The target is glutaredoxin from Dimargaritaceae: MASMLTADGKCRVQVYGSTISGNRKYKTEITKLDHFLQADEIPYEFIDIASNEEAKAYMRRKTKVGMVLPQVFCDGEFRATFEEVAEAVEIYQLRGILGLEDDPVNLDDLSDLNQLTEEQLAQLSAEIEKAPAKVPTRTT

The starting antibody Fv, numbered sequentially along each chain, is: VH: QVQLQQSGPDVVRPGVSVKISCKGSGYTFNDASMHWVKQSHAKSLEWIGVIYPRQNETKYNQKFKGKAAITVDKSSSTAYLELARLTSEDSAIYYCASSETADLLEYWGQGTSVTVSS VL: DIVLTQSPATLSVTPGDSVSLSCRASQTIVDLLHWYQQKSHESPRLLIKYASELESGIPSRFSGSGSGTDFTLSINSVETEDFGMYFCQQGYDDILTFGAGTKLELK

Modelled complex:
Amino acid sequence: MASMLTADGKCRVQVYGSTISGNRKYKTEITKLDHFLQADEIPYEFIDIASNEEAKAYMRRKTKVGMVLPQVFCDGEFRATFEEVAEAVEIYQLRGILGLEDDPVNLDDLSDLNQLTEEQLAQLSAEIEKAPAKVPTRTT
Amino acid sequence: QVQLQQSGPDVVRPGVSVKISCKGSGYTFNDASMHWVKQSHAKSLEWIGVIYPRQNETKYNQKFKGKAAITVDKSSSTAYLELARLTSEDSAIYYCASSETADLLEYWGQGTSVTVSS
Amino acid sequence: DIVLTQSPATLSVTPGDSVSLSCRASQTIVDLLHWYQQKSHESPRLLIKYASELESGIPSRFSGSGSGTDFTLSINSVETEDFGMYFCQQGYDDILTFGAGTKLELK
């Protein structure tokens, strides 16, 4: 938890979203994103661009996906959309793509996993899903 | 060096379609937005729309909905602008422009002239 | 859509003059206001980003200021290569818009 906070005790991870979105896909995704981050014990700040002009401007400056919401940032840098988070969860790389590890994982770097057969990927995913439930002592 | 190379000029009859290409090099294509801008003979600049190759997400100026279609081919790092049902008002120079942000147009192609001749 | 109003439409100057170009937004755009130069027969070129940040390779005689709705591009001691069109553009909204432009021309 300490490596997931700044020196001032603020969250390193930011989730950009909108409290006035009527989009059903967004509402589903923001709920699932919260569950994914909580399951990996990743604290985050929710940033509402509907009510914060400066935050919207910052997201516009740093985004790689325009107005797609939600967007996940770490240390003020764009890291992932919901789709990319969901993909990373399936291969146990959520902390990696968010830059919360010593050797951050990029989804482009994960293209090397395309060399694995579908069966090898399925086996890897099945073994990780068998890991103990979110235990406070988990280090991966 | 970042370079955006556009296809050559087109002279077409009213009512047909045209497809303009823009090939990007010198940067990571999937990490940057690709925009299209129209410049008419009145010299005004009009933003047509953008594509974000990372998610294949597009956004259009409402004025160009139904007129313009923006696509990409990630394997060739090429963006396309298709203009449908051309009229003389579509005669203009069309620019592609890229940026690693959503909010500005950092690198510009050389422009593609489209002339609709009756 | 956010409307950008540029003034004046035309500036006629002698080299060595200092000038200011205005861009006013119809609502706050924070500092997401960018300036482009377009010389005859060329593509537009980014000059200033985020109201006041000079793009790499742009001469220091160019500067920008403002935030919110009122923005200014200044050219200190105009040179002959500076003649052309100047456009402002906002990126705060997901629909990008340009001003109509200011033409800088020889008096």

All structures and binding effects described here are computed, not measured.

The first trial makes the replacement VL D94E in CDR-L3, where the aspartate rests against target Met67. The predicted change in binding is essentially none. Glutamate keeps both the charge and the contact, so its extra methylene seems to add little. The starting design remains the running best.

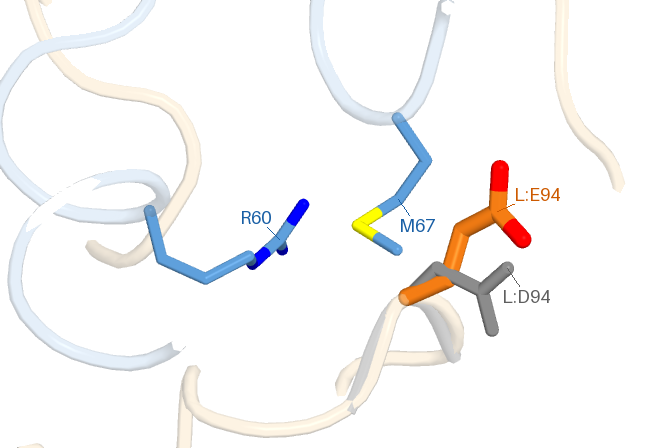
VL D94E is shown with the old side chain gray, the new one orange, and target Arg60 and Met67 blue. Only one of the repeated predictions is pictured each time, with dashes for its possible hydrogen bonds; the description keeps to bonds found in a majority of the models.

Trial 2 makes VH Q55I in CDR-H2, where the glutamine touches target Val65 and Thr81 and hydrogen-bonds to the latter. Predicted binding improves, and this variant becomes the running best. Isoleucine gives up the hydrogen bond but keeps both neighbors and reaches target Val68, while VH Asp103 gains a salt bridge to target Arg60. A branched hydrocarbon probably suits the two valines better than an amide does.

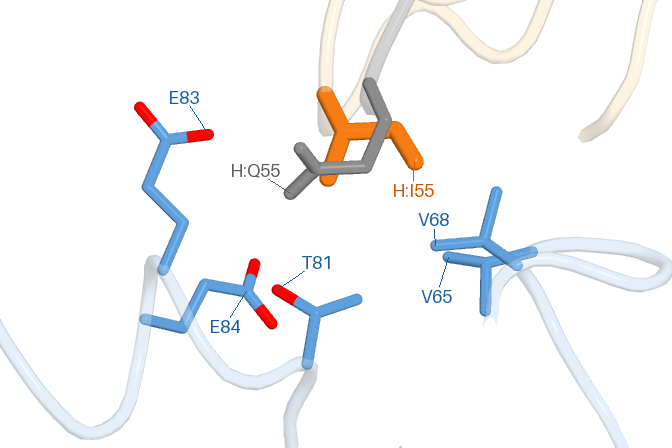
VH Q55I is shown with target Val65, Val68 and Thr81.

Trial 3 combines VH I55L/E100G with VL D93R. VH Ile55 lies on target Val65, Val68 and Thr81, VH Glu100 grazes target Lys64, and the VL Asp93 backbone hydrogen-bonds to target Arg60. Predicted recognition is far poorer than in the running best. Leucine loses target Thr81, glycine makes no lasting contact, and the new arginine only brushes target Arg60. Charge repulsion may contribute, though no replacement is isolated.

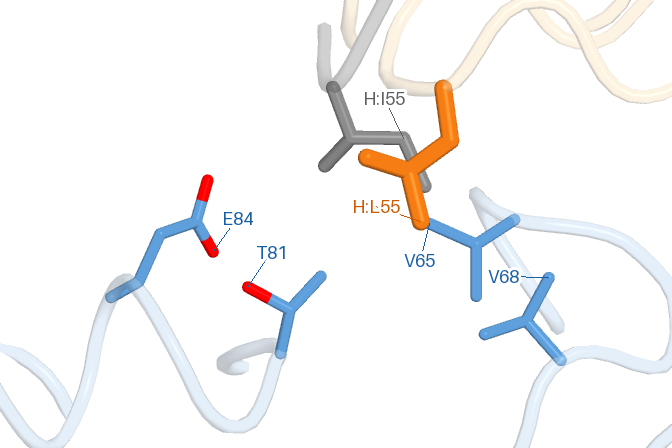
VH I55L is shown with target Val65, Val68 and Thr81.

Trial 4 joins VH A32I to VL I29V/D94E. Of the old residues, only VL Asp94 has a steady partner, target Met67. The modeled complex is stabilized, and all three replacements are carried forward. Their own contacts are unchanged, but in CDR-H3 the VH Ala102 backbone gains hydrogen bonds to target Arg60 as VH Asp103 loses its salt bridge. Since VL D94E alone is neutral, the other replacements may act indirectly by adjusting the loops.

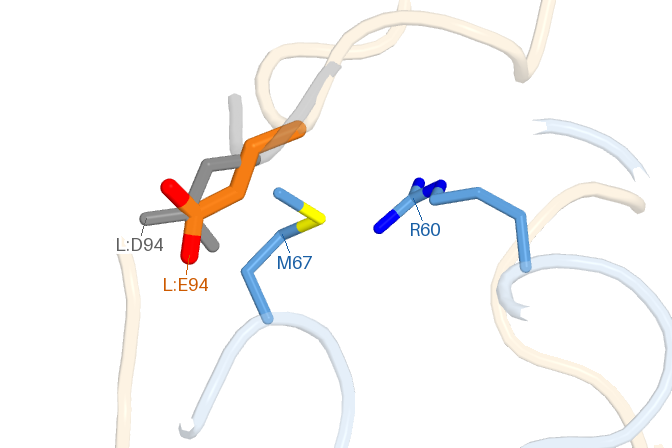
VL D94E is shown with target Arg60 and Met67.

Trial 5 makes VH Y52K/R54L and VL Y92F. VH Tyr52 covers target Val65 and Gly66, and VL Tyr92 covers target Glu53, Lys56 and Ala57. VH Arg54 lies against target Phe78, hydrogen-bonds to the target Arg79 backbone and pairs with target Glu84. The computed effect is a large decrease in binding. Lysine and phenylalanine keep their predecessors' partners, whereas leucine loses all of the arginine's, a plausible main cost. VH Ala102 also loses its hydrogen bonds to target Arg60.

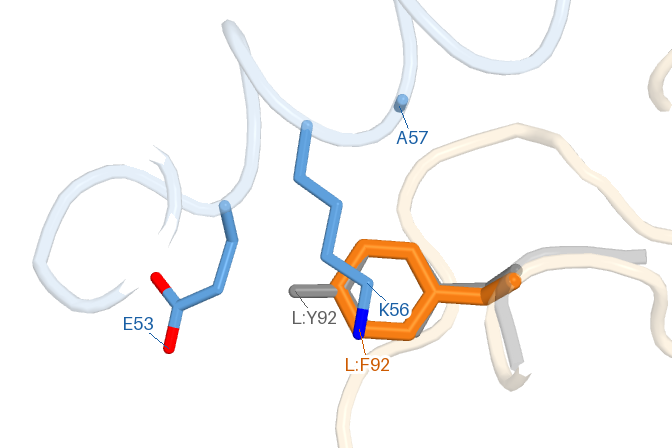
VL Y92F is shown with target Glu53, Lys56 and Ala57.

Trial 6 makes VH I55Q/D103N and VL E94D. Beforehand, VH Ile55 touches target Val65 and Val68, VH Asp103 skims target Arg60 and Arg61, and VL Glu94 meets target Met67. Binding is expected to be reduced. Glutamine loses target Val68, while aspartate keeps target Met67. Asparagine bonds to the target Arg60 backbone, but VH Ala102 lets go of that residue. Either loss could explain the decline.

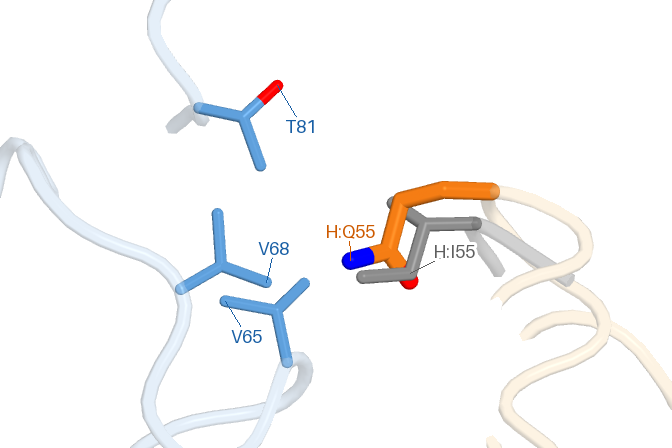
VH I55Q is shown with target Val65, Val68 and Thr81.

Trial 7 combines VH Y52K/R54E with VL G91S. The tyrosine contacts target Val65 and Gly66, the arginine engages target Phe78, Arg79 and Glu84, and the glycine backbone bonds to target Arg60. Modeled recognition is much poorer than in the running best. Serine preserves the backbone bond, but lysine keeps only target Val65, and glutamate sits close to target Glu84. Turning a salt bridge into a repulsion is probably part of the penalty.

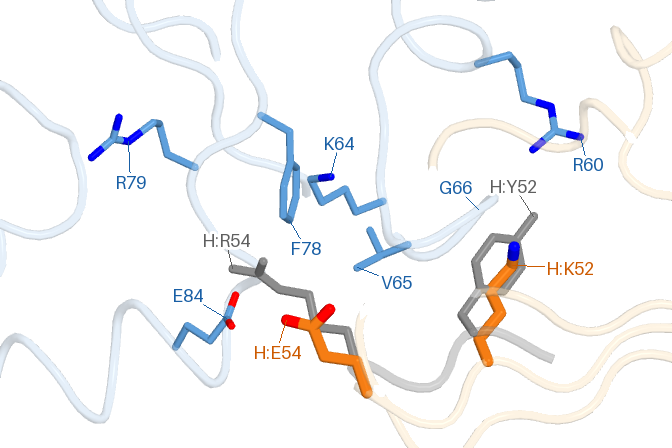
VH Y52K/R54E is shown with target Val65, Gly66, Phe78, Arg79 and Glu84.

Trial 8 makes VL T28S in CDR-L1, where threonine leans on Glu53 in a target helix. The modeled complex is essentially unaffected, and the running best stands. Serine, lacking the methyl group, scarcely reaches target Glu53, which suggests that this contact matters little.

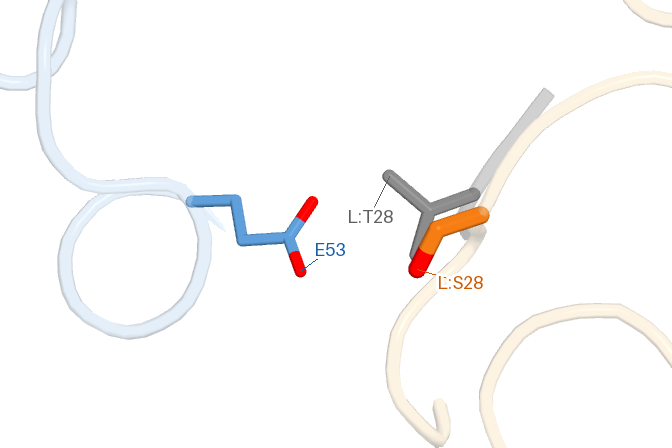
VL T28S is shown with target Glu53.

Trial 9 makes VH T101I/D103S and VL D93A. VH Thr101 rests on target Arg61, VH Asp103 grazes target Arg60 and Arg61, and the VL Asp93 backbone bonds to target Arg60. The prediction is a decrease in binding. Isoleucine and alanine retain the old contacts and serine skims target Arg60, but VH Ala102 loses its hydrogen bonds there. Removing two acids near the target's arginines may also cost more than new salt bridges elsewhere repay.

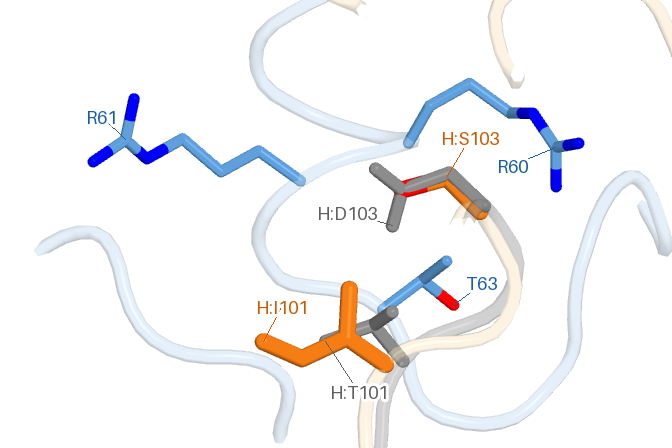
VH T101I/D103S is shown with target Arg60, Arg61 and Thr63, with the old binder laid onto the new pose.

Trial 10 makes VH F29I/N56G/E57N, at CDR-H1 and CDR-H2 positions that have no steady target contact in the running best. Computed binding improves, and all three replacements are kept. Only VH Asn57 engages the target, hydrogen-bonding to its Val65 backbone and touching its Val68. Meanwhile, VH Ile55 shifts from target Val68 to Thr81, and VL Asp31 replaces VL Glu53 as the salt-bridge partner of target Arg61. The short, neutral amide plausibly fits this target loop, perhaps helped by the flexible glycine beside it, but the contributions cannot be separated.

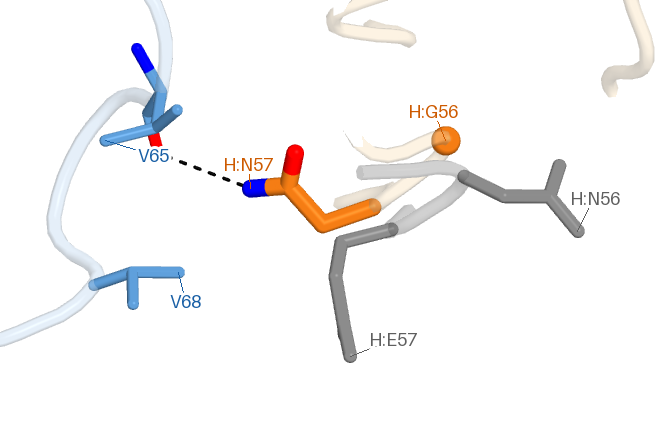
VH N56G/E57N is shown with target Val65 and Val68.

Trial 11 joins VH T101Q to VL G91R/E94Y, whose old residues contact target Arg61, Arg60 and Met67, respectively. Predicted recognition is poorer than in the running best. Glutamine hardly reaches target Arg61, and tyrosine stays on target Met67. VL Arg91 keeps the backbone bond but brings positive charge beside target Arg60, which VH Ala102 releases. Repulsion and crowding are both possible causes.

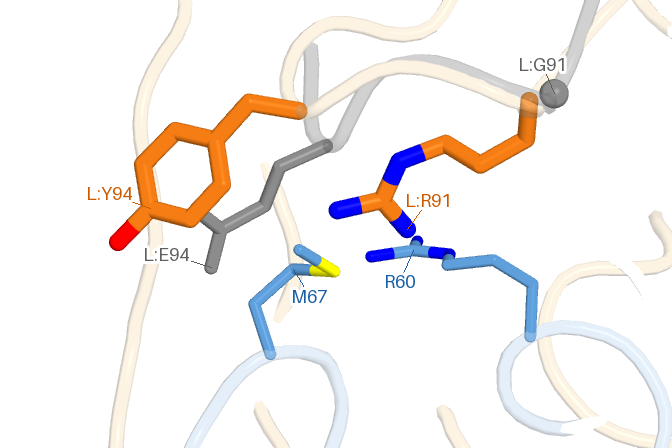
VL G91R/E94Y is shown with target Arg60 and Met67.

Trial 12 makes VL E94D alone, shortening the side chain that touches target Met67. Modeled stability is about the same, so glutamate stays. Aspartate keeps the contact and adds a salt bridge to target Arg60, but VL Asp31 loses its bridge to target Arg61, perhaps canceling the gain.

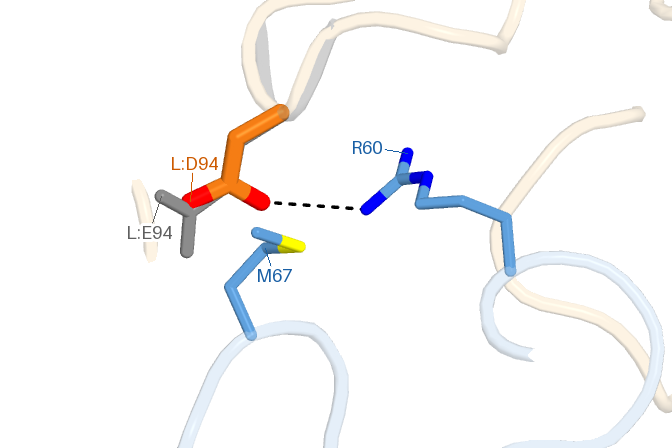
VL E94D is shown with target Arg60 and Met67.

Trial 13 makes VH D31E/T101D and VL G91W. The backbones of VH Asp31 and VL Gly91 bond to target Lys64 and Arg60, respectively, and VH Thr101 lies against target Arg61. The computed change in binding is a decrease. Both backbone bonds survive, but VH Asp101 only grazes target Arg61. Tryptophan settles against target Arg60, and VH Ala102 switches its backbone pairing from that residue to target Arg61. The bulky ring may be displacing CDR-H3.

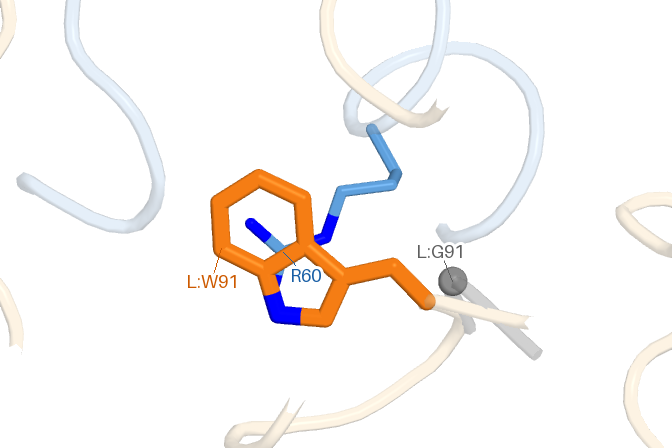
VL G91W is shown with target Arg60.

Trial 14 makes VL V29I/Y92W/E94D. The valine has no lasting target contact, the tyrosine touches target Glu53 and Lys56, and the glutamate touches target Met67. Predicted binding is about unchanged, and the running best is retained. Tryptophan adds contact with target Ala57 and a backbone hydrogen bond to target Lys56, and aspartate pairs with target Arg60. VL Val30 loses target Ala57, however, so the contacts may be more redistributed than strengthened.

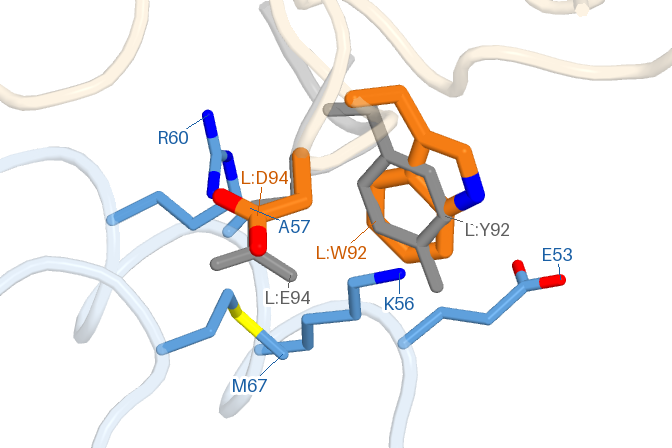
VL Y92W/E94D is shown with target Glu53, Lys56, Ala57, Arg60 and Met67.

Trial 15 combines VH A102W/D103E with VL V30K. VH Ala102 holds target Arg60 through packing and backbone hydrogen bonds, VH Asp103 skims target Arg60 and Arg61, and VL Val30 sits on target Glu53 and Ala57. Predicted recognition is far poorer than in the running best. Tryptophan still touches and bonds to target Arg60, but without the backbone pairing, and glutamate rests on target Arg61. Lysine scarcely reaches target Glu53, and VL Leu32 loses target Ala57 and Arg60. The larger side chains probably disturb a close fit against the helix.

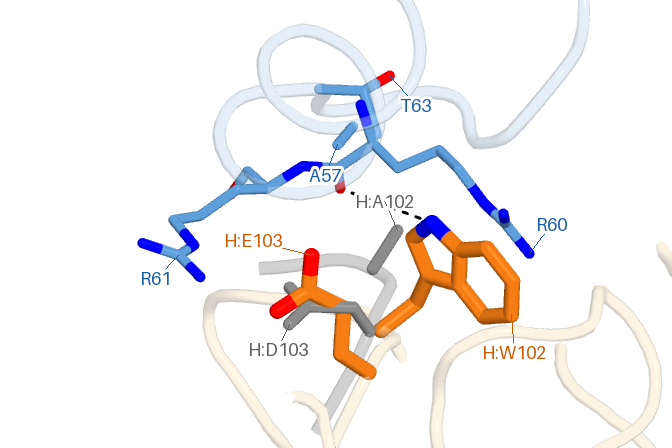
VH A102W/D103E is shown with target Ala57, Arg60, Arg61 and Thr63.

The best design overall comes from trial 10 and is predicted to bind far better than the start. It carries VH F29I/A32I/Q55I/N56G/E57N and VL I29V/D94E: VH: QVQLQQSGPDVVRPGVSVKISCKGSGYTINDISMHWVKQSHAKSLEWIGVIYPRIGNTKYNQKFKGKAAITVDKSSSTAYLELARLTSEDSAIYYCASSETADLLEYWGQGTSVTVSS VL: DIVLTQSPATLSVTPGDSVSLSCRASQTVVDLLHWYQQKSHESPRLLIKYASELESGIPSRFSGSGSGTDFTLSINSVETEDFGMYFCQQGYDEILTFGAGTKLELK

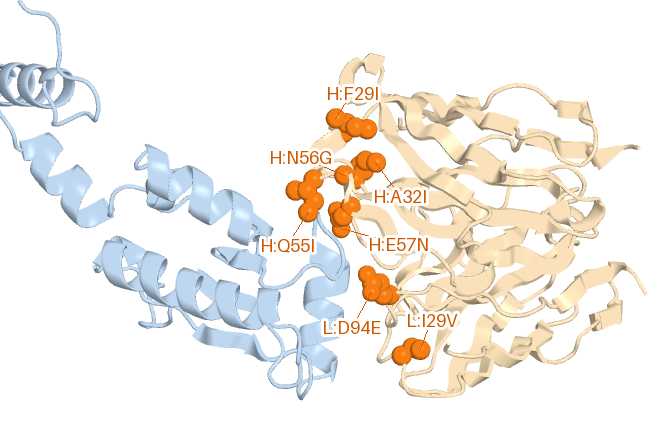
The final complex is shown with the target pale blue, the binder pale orange, and side chains that differ from the start as orange spheres.

The predictions favor a binder that surrounds target Arg60 with backbone hydrogen bonds from VH Ala102, VL Gly91 and VL Asp93, with the first two kept small. VL Val30, Leu32 and an aromatic residue at VL 92 cover the same helix, while VH Thr101, VL Tyr50 and VL Asp31 meet target Arg61. In CDR-H2, they favor VH Tyr52, a branched hydrophobic Ile55 and a neutral Asn57 around target Val65, with VH Arg54 facing target Glu84. Either acid serves at VL 94, as does threonine or serine at VL 28. Judging from combined replacements, the predictions disfavor losing VH Arg54, placing positive charge or bulk beside target Arg60, and breaking that residue's backbone pairing with VH Ala102.